# Editing an antibody against a D-alanyl carrier protein

The starting design is an antibody Fv that sits across a mostly helical face of the D-alanyl carrier protein from Bacillus licheniformis.

Target: MDFNQEVLSVLAEVCQDDIVKENPDIDIFEEGILDSFGTVELLLAFESHFNITVPITEFDRDAWNTPNQIIKQLNELR

Starting design: VH: EVQLQQSGAELVRPGASVKLSCTTSGFPVRLLIMHWVKQRPEQGLEWIGRLWDDFDETKYDPKFQGKATITVDTSSNTAYLHLSSLTSEDTAVYYCDGLDFLYFLDYWGPGTSVTVSS VL: DIVMTQSPSSLTVTTGEKVTMTCKSSQSLKVNYLGNAYLTWYQQKPGQSPKLLIYWASTRASGVPDRFTGSGSGTDFTLSISGVQAEDLAVYYCQNFDSDGSTFGAGTKLELK

Predicted complex (target, then binder):
Amino acid sequence: MDFNQEVLSVLAEVCQDDIVKENPDIDIFEEGILDSFGTVELLLAFESHFNITVPITEFDRDAWNTPNQIIKQLNELR
Amino acid sequence: EVQLQQSGAELVRPGASVKLSCTTSGFPVRLLIMHWVKQRPEQGLEWIGRLWDDFDETKYDPKFQGKATITVDTSSNTAYLHLSSLTSEDTAVYYCDGLDFLYFLDYWGPGTSVTVSS
Amino acid sequence: DIVMTQSPSSLTVTTGEKVTMTCKSSQSLKVNYLGNAYLTWYQQKPGQSPKLLIYWASTRASGVPDRFTGSGSGTDFTLSISGVQAEDLAVYYCQNFDSDGSTFGAGTKLELK
Repeated sequence: MDFNQEVLSVLAEVCQDDIVKENPDIDIFEEGILDSFGTVELLLAFESHFNITVPITEFDRDAWNTPNQIIKQLNELR
Repeated sequence: EVQLQQSGAELVRPGASVKLSCTTSGFPVRLLIMHWVKQRPEQGLEWIGRLWDDFDETKYDPKFQGKATITVDTSSNTAYLHLSSLTSEDTAVYYCDGLDFLYFLDYWGPGTSVTVSS
Repeated sequence: DIVMTQSPSSLTVTTGEKVTMTCKSSQSLKVNYLGNAYLTWYQQKPGQSPKLLIYWASTRASGVPDRFTGSGSGTDFTLSISGVQAEDLAVYYCQNFDSDGSTFGAGTKLELK
């Protein structure tokens, strides 16, 4: 499984919703798919699965708001 | 070093209001889940509510709905607890508890004593 | 609303003994993405603010000695102290803390003989 597919799988697991795989341009915050607790769990999942640490201060809901944007951001950090 | 400083003791009359403050140093208050906790004399801990400014989220225990209001001023790095219509039941120590939920780092203030007496 | 029931209400022990206290919730607690319950334990020594001991049911907070062990899942949770020391004199509280809110138990008071 390539990295982008792994990110989508982690997103689907944390969000408990496969829509993130089906529509990777969906805004996960505006659609209520991910809340504040889920956001922190997602950052922890990125650390555990990818060894990527994203400080919550750098997690911008406007720049990290879709699965495709999250993939882009994580590829720039890896 | 992260520290929470709380405002001084309050002696207030029944029916009055009071506003307690909790100032954070060493960390932005907007990133903490700011809890407020009540402890009456010789009693246990009661959760009042919380505010997480970065997510614009505020929650209250139903017992404190209409009694307590939690706010934050990020420019002064200070959280507030407003208590209205005070009665003898409100006589307690009030703690602020700042939680960095990402790393589960927990910071408690020293508490503010509020005494409601006629 | 979740009710957190702690037992016993108090314990009296001598130093070096192992103690166990329990916390029971009225319904199964929510879990994080790793399956660990949103259950915390606090220690409050006389005249002091509470201090976090355990989070996610079993994870020790930074600086907490190895003698403190949290366990449990669902509705039943346990805090154990192996080899109780004089500085462990405190009231111990469990707390459920999740996206819907929070509830403390009534506490277990640990006293030394």

Residues are numbered sequentially along each chain, not by an antibody scheme. All structures here are modelled, and every effect on binding is a computed judgment of the interface, not a measurement.

The target's F37 is surrounded by heavy-chain R50, W52 and F101 and light-chain Y38, F97 and S99. To one side, heavy-chain E57 hydrogen bonds to target S36, F55 lies against S36, T39, I56 and R61, and L31 meets T57. To the other, heavy-chain L102 covers target V40, L43 and L44. Light-chain Y33 and W56 also reach L44, while Y38 and the backbone of Y33 hydrogen bond to target E41.

Each mutant is built on the best design so far, the incumbent, and compared with it.

## CDR-L3 and the target's F37

The first mutant combines heavy-chain R30A with light-chain S99I and is predicted to improve binding. R30, in CDR-H1, only grazes target T57, and the alanine makes no lasting contact. In CDR-L3, isoleucine keeps the serine's contact with target F37 and extends to D35. A larger nonpolar side chain plausibly suits the neighborhood of a phenyl ring, but the edits arrive together, so neither can take the credit. Both are carried forward.

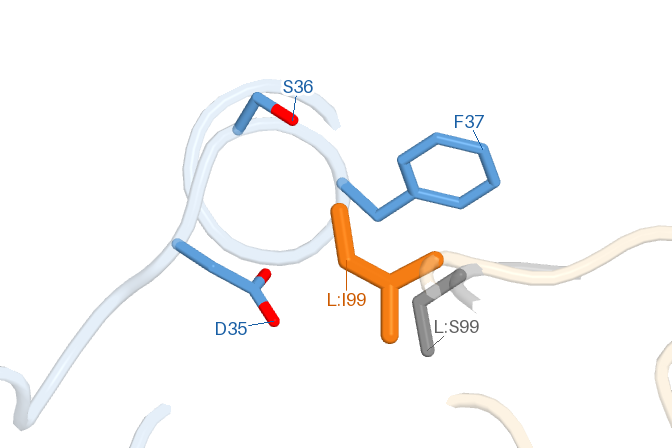
Light-chain S99I beside target D35, S36 and F37, with the old side chain in gray, the new one in orange and target residues in blue. Here and below, any dashes link polar atoms that lie close in one sampled model; only those that persist from model to model count as bonds in the text.

Light-chain F97L, in the same loop, is predicted to be tolerated, with no real change in rank. Leucine rests against target F37 just as phenylalanine does, which suggests that this contact does not require an aromatic ring. Elsewhere, heavy-chain F55 picks up target V40 and heavy-chain I33 loses F37. The incumbent keeps F97.

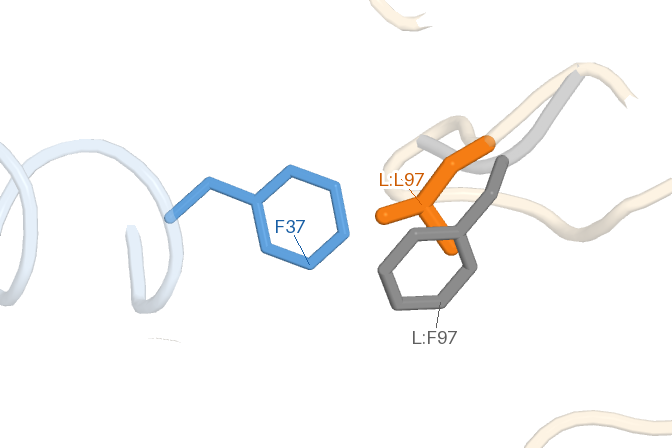
Light-chain F97L next to target F37.

With light-chain D98F, one position along, the mutant ranks about the same. The aspartate hardly reaches target F37, whereas the phenylalanine settles against it. The extra contact brings no predicted benefit, perhaps because F37 is already well surrounded, and the edit is not kept.

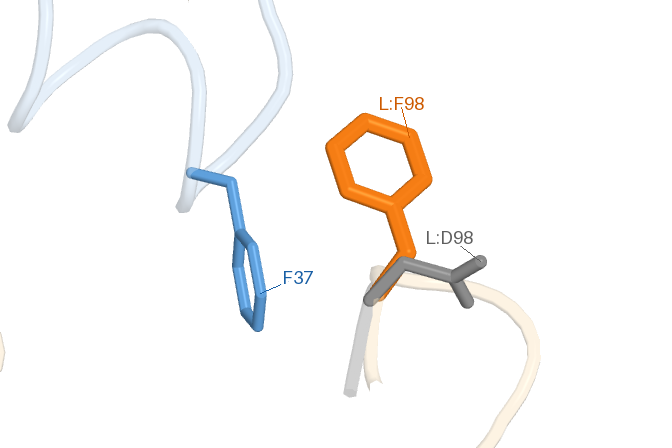
Light-chain D98F next to target F37.

## CDR-H2, from I56 to S36

Heavy-chain D54L is expected to enhance affinity. The aspartate in CDR-H2 only brushes target I56, and leucine makes proper contact with it. The two side chains are similar in size, but a carboxylate prefers water, while leucine can share a hydrophobic surface with isoleucine. That better match is the likely source of the gain. L54 joins the incumbent.

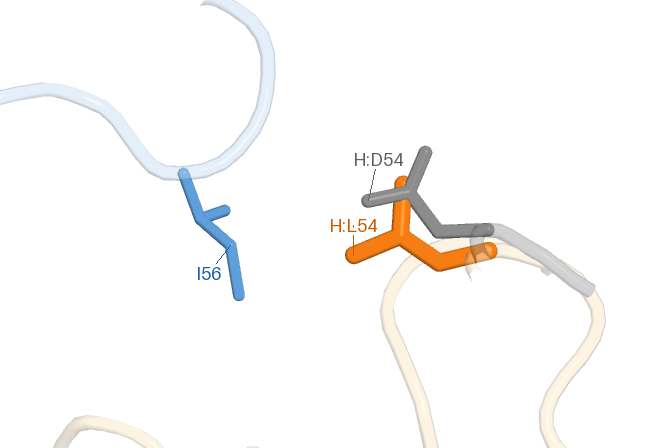
Heavy-chain D54L beside target I56.

When heavy-chain R50Y and E57Y are made together, the modelled interface deteriorates sharply. R50 lies against target F37, an arrangement that can suit arginine's flat, charged tip, and Y50 scarcely touches the ring. E57 hydrogen bonds to target S36, while Y57 finds no steady partner. The light chain also loses contacts, from Y33 to target E13 and from I99 to D35. Either CDR-H2 edit could be responsible, and both are discarded.

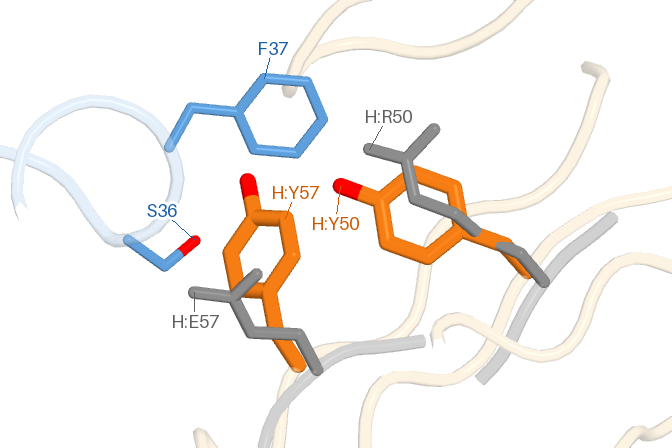
Heavy-chain R50Y and E57Y with target S36 and F37.

Heavy-chain W52R, in the same loop, ranks far worse than the incumbent. Tryptophan spans target S36, F37 and V40. Arginine stays with S36 and adds a hydrogen bond to it, but gives up both hydrophobic partners. The whole pose shifts: heavy-chain I33 and F101 leave F37, and L54 moves from target I56 to F59. A few other contacts form without making up the loss. The broad indole ring seems to help seat the antibody, and W52 stays.

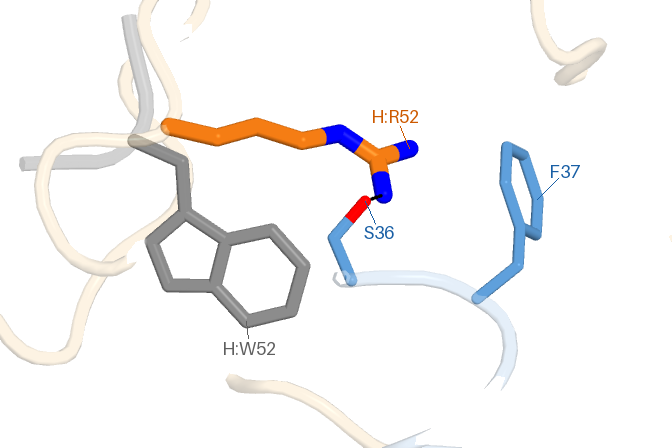
Heavy-chain W52R near target S36 and F37, with the old binder laid onto the new pose.

## CDR-H3 and CDR-L1 around E41

Heavy-chain F101Y is predicted to be advantageous. This CDR-H3 ring keeps its contacts with target F37 and V40, and now also reaches E41 and hydrogen bonds to it. Tyrosine fits a spot where hydrophobic surface borders an acid, since it retains the ring and adds a hydroxyl donor.

The surroundings adjust too. Heavy-chain F55 gains target V40, and the backbone of light-chain V31 hydrogen bonds to Q16. Light-chain Y33 gains L44 and loses E13, while Y38 loses F37. The bond to E41 is the most direct explanation, though these shifts may contribute. This mutant becomes the incumbent.

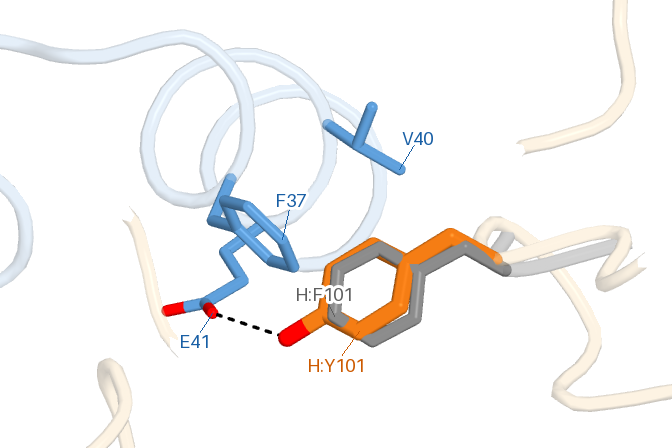
Heavy-chain F101Y with target F37, V40 and E41.

Light-chain N32Y, in CDR-L1, is predicted to impair binding. Asparagine sits at the fringe of target Q16 and E41. Tyrosine looks better connected, hydrogen bonding to D35 and lying against D35, F37 and E41. However, light-chain Y33 trades target L44 for E13, and Y38 no longer nestles against E41. The new ring may be crowding its neighbors, although the contacts alone do not settle the cause. N32 is retained.

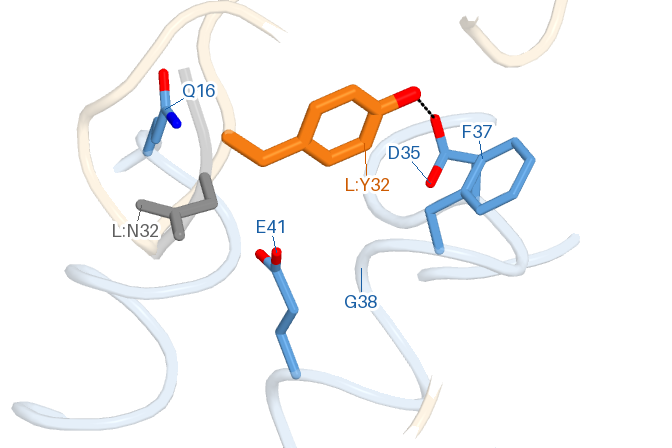
Light-chain N32Y among target Q16, D35, F37, G38 and E41.

## The patch around L44

Heavy-chain L102W leaves predicted binding essentially unchanged. In the incumbent, this CDR-H3 leucine covers target V40 and L44. Tryptophan covers L43 and L44 instead, and heavy-chain F55 gains I56. One hydrophobic contact is exchanged for another, so the position appears to have room for bulk without rewarding it. The leucine remains.

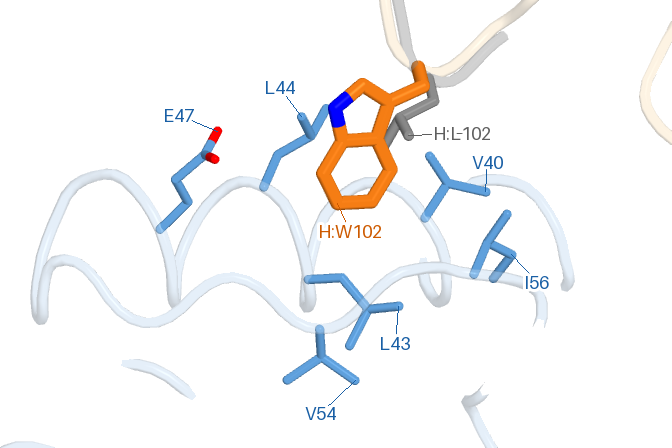
Heavy-chain L102W near target V40, L43, L44, E47, V54 and I56.

For light-chain Y33F, the modelled interface holds steady. Both CDR-L1 rings lie across target V14, E41, L44 and A45, and both residues hydrogen bond to E41 through the backbone, which needs no hydroxyl. The same small chemical difference that matters at heavy-chain 101 therefore seems to count for little here. The incumbent keeps Y33.

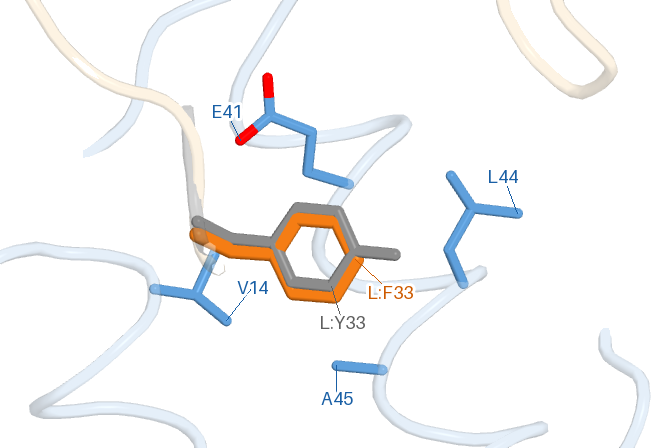
Light-chain Y33F against target V14, E41, L44 and A45.

## Around F37 and V40

Heavy-chain Y101H is expected to reduce affinity substantially. Tyrosine bridges target F37, V40 and E41, but histidine holds only V40. Heavy-chain F55 also loses V40 and light-chain V31 loses its bond to Q16, although light-chain Y38 regains F37. Histidine can donate a hydrogen bond, but its smaller, more polar ring is probably too short to reach E41 and a poorer partner for F37. The edit is dropped.

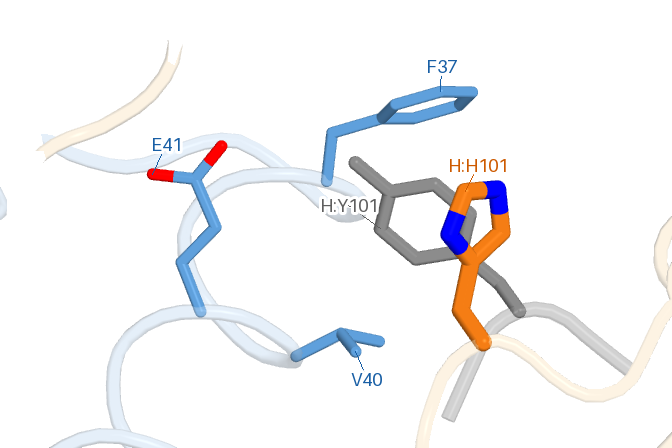
Heavy-chain Y101H with target F37, V40 and E41.

The pairing of heavy-chain I33E and light-chain I99T is predicted to be severely damaging. I33, in CDR-H1, contacts target F37 in the incumbent, while glutamate makes no stable contact. In CDR-L3, threonine only skims D35 and F37, both of which isoleucine engages. Heavy-chain W52 also loses F37, F55 loses V40, and Y101 loses its hydrogen bond to E41. A few new light-chain contacts do not compensate. Making the surroundings of F37 more polar is a plausible cause, but the share of each edit is unknown. Both isoleucines stay.

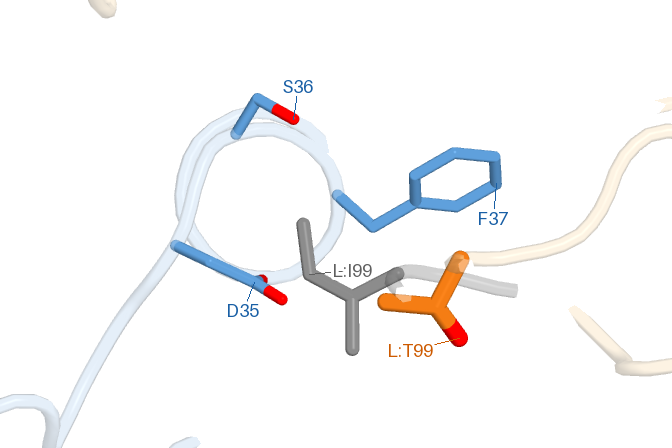
Light-chain I99T beside target D35, S36 and F37.

A mutant carrying heavy-chain Y101L and light-chain V31L ranks worse. Leucine at 101 still meets target F37 and V40, but it has no hydroxyl and loses E41 entirely. In CDR-L1, L31 lacks the backbone hydrogen bond that V31 makes to Q16. Among other rearrangements, light-chain Y33 loses target L44 and Y38 no longer lies against E41. The result agrees with a preference for tyrosine at 101, though the second edit prevents a clean attribution. Neither is adopted.

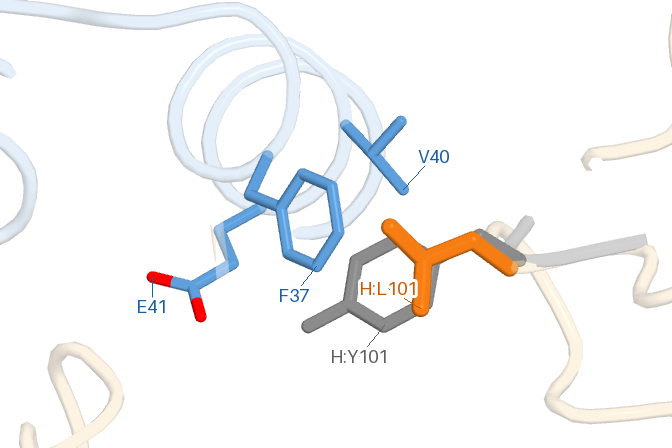
Heavy-chain Y101L with target F37, V40 and E41.

## CDR-L1 and CDR-H1 at the edges

Light-chain V31H together with Y33N is predicted to weaken binding. H31 makes only glancing contact with target Q16, without the backbone hydrogen bond. N33 retains V14 but lets go of E41, L44 and A45, including the backbone bond to E41. Since phenylalanine preserves all of these, a large ring at 33 probably both covers the helix and positions the loop, although H31 may share the blame. The incumbent is unchanged.

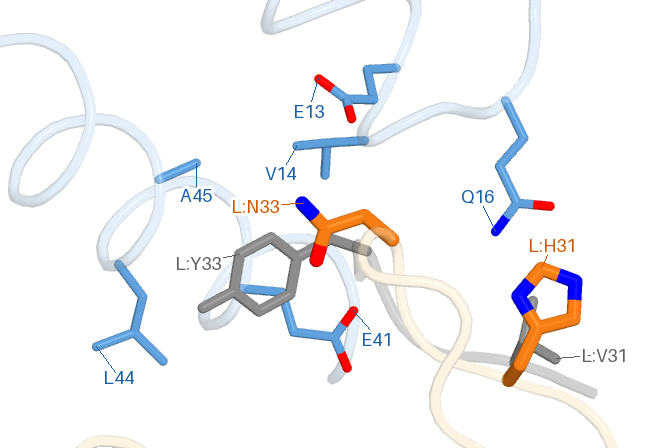
Light-chain Y33N and V31H near target E13, V14, Q16, E41, L44 and A45.

With heavy-chain L31N, the modelled interface deteriorates. This CDR-H1 leucine rests on target T57, whereas asparagine leaves T57 and only grazes I56. The polar amide apparently cannot replace leucine's nonpolar contact and gains no hydrogen bond to the target in return. L31 is kept.

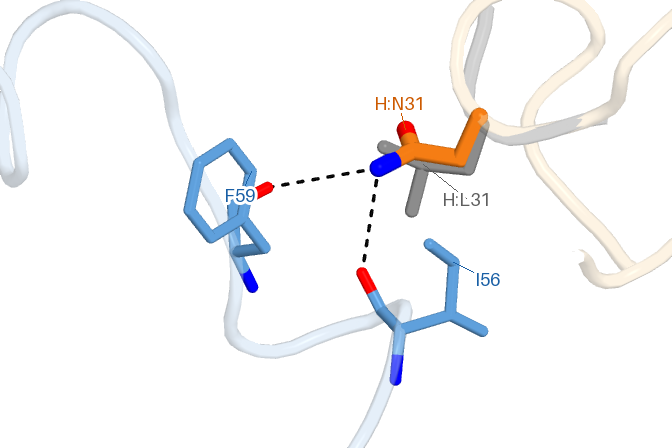
Heavy-chain L31N near target I56 and F59, with the old binder laid onto the new pose.

## What this target wants

The best design overall carries heavy-chain R30A, D54L and F101Y and light-chain S99I. It ranks far better than the starting design, and its interface is predicted with confidence.

Final design: VH: EVQLQQSGAELVRPGASVKLSCTTSGFPVALLIMHWVKQRPEQGLEWIGRLWDLFDETKYDPKFQGKATITVDTSSNTAYLHLSSLTSEDTAVYYCDGLDYLYFLDYWGPGTSVTVSS VL: DIVMTQSPSSLTVTTGEKVTMTCKSSQSLKVNYLGNAYLTWYQQKPGQSPKLLIYWASTRASGVPDRFTGSGSGTDFTLSISGVQAEDLAVYYCQNFDIDGSTFGAGTKLELK

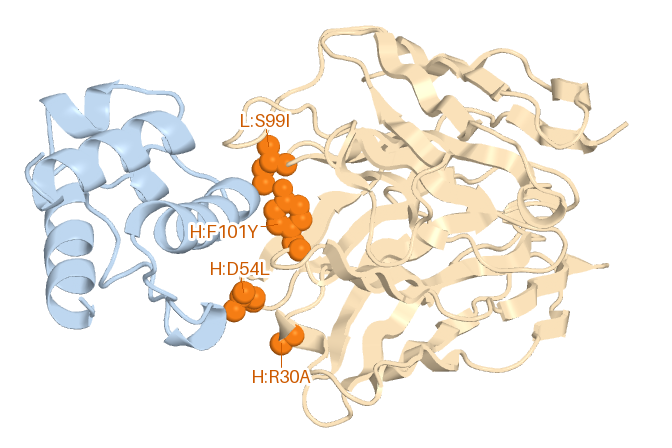
The whole final complex, with the target in pale blue, the binder in pale orange and the side chains that differ from the start as orange spheres.

The predictions favor a largely hydrophobic enclosure around target F37 and V40, with hydrogen bonds at its border. The clearest preferences are on the heavy chain: tryptophan at 52 to span S36, F37 and V40, and tyrosine at 101 to cover F37 and V40 while bonding to E41. Heavy-chain leucines at 54 and 31 suit target I56 and T57. Heavy-chain I33, R50 and E57 and light-chain I99 also look worth keeping, though the evidence for each comes from paired edits.

There is more freedom elsewhere. Light-chain 33 accepts tyrosine or phenylalanine over the L44 patch, light-chain 97 accepts phenylalanine or leucine, and heavy-chain 102 accepts leucine or tryptophan.

The predictions disfavor swapping the hydrophobic side chains that meet F37, V40 or T57 for polar or charged ones, and they disfavor mutants that lose the hydrogen bonds to E41. Nor do they reward bulk for its own sake: a new ring at light-chain 98 adds no predicted benefit, and one at light-chain 32 ranks worse despite its extra contacts.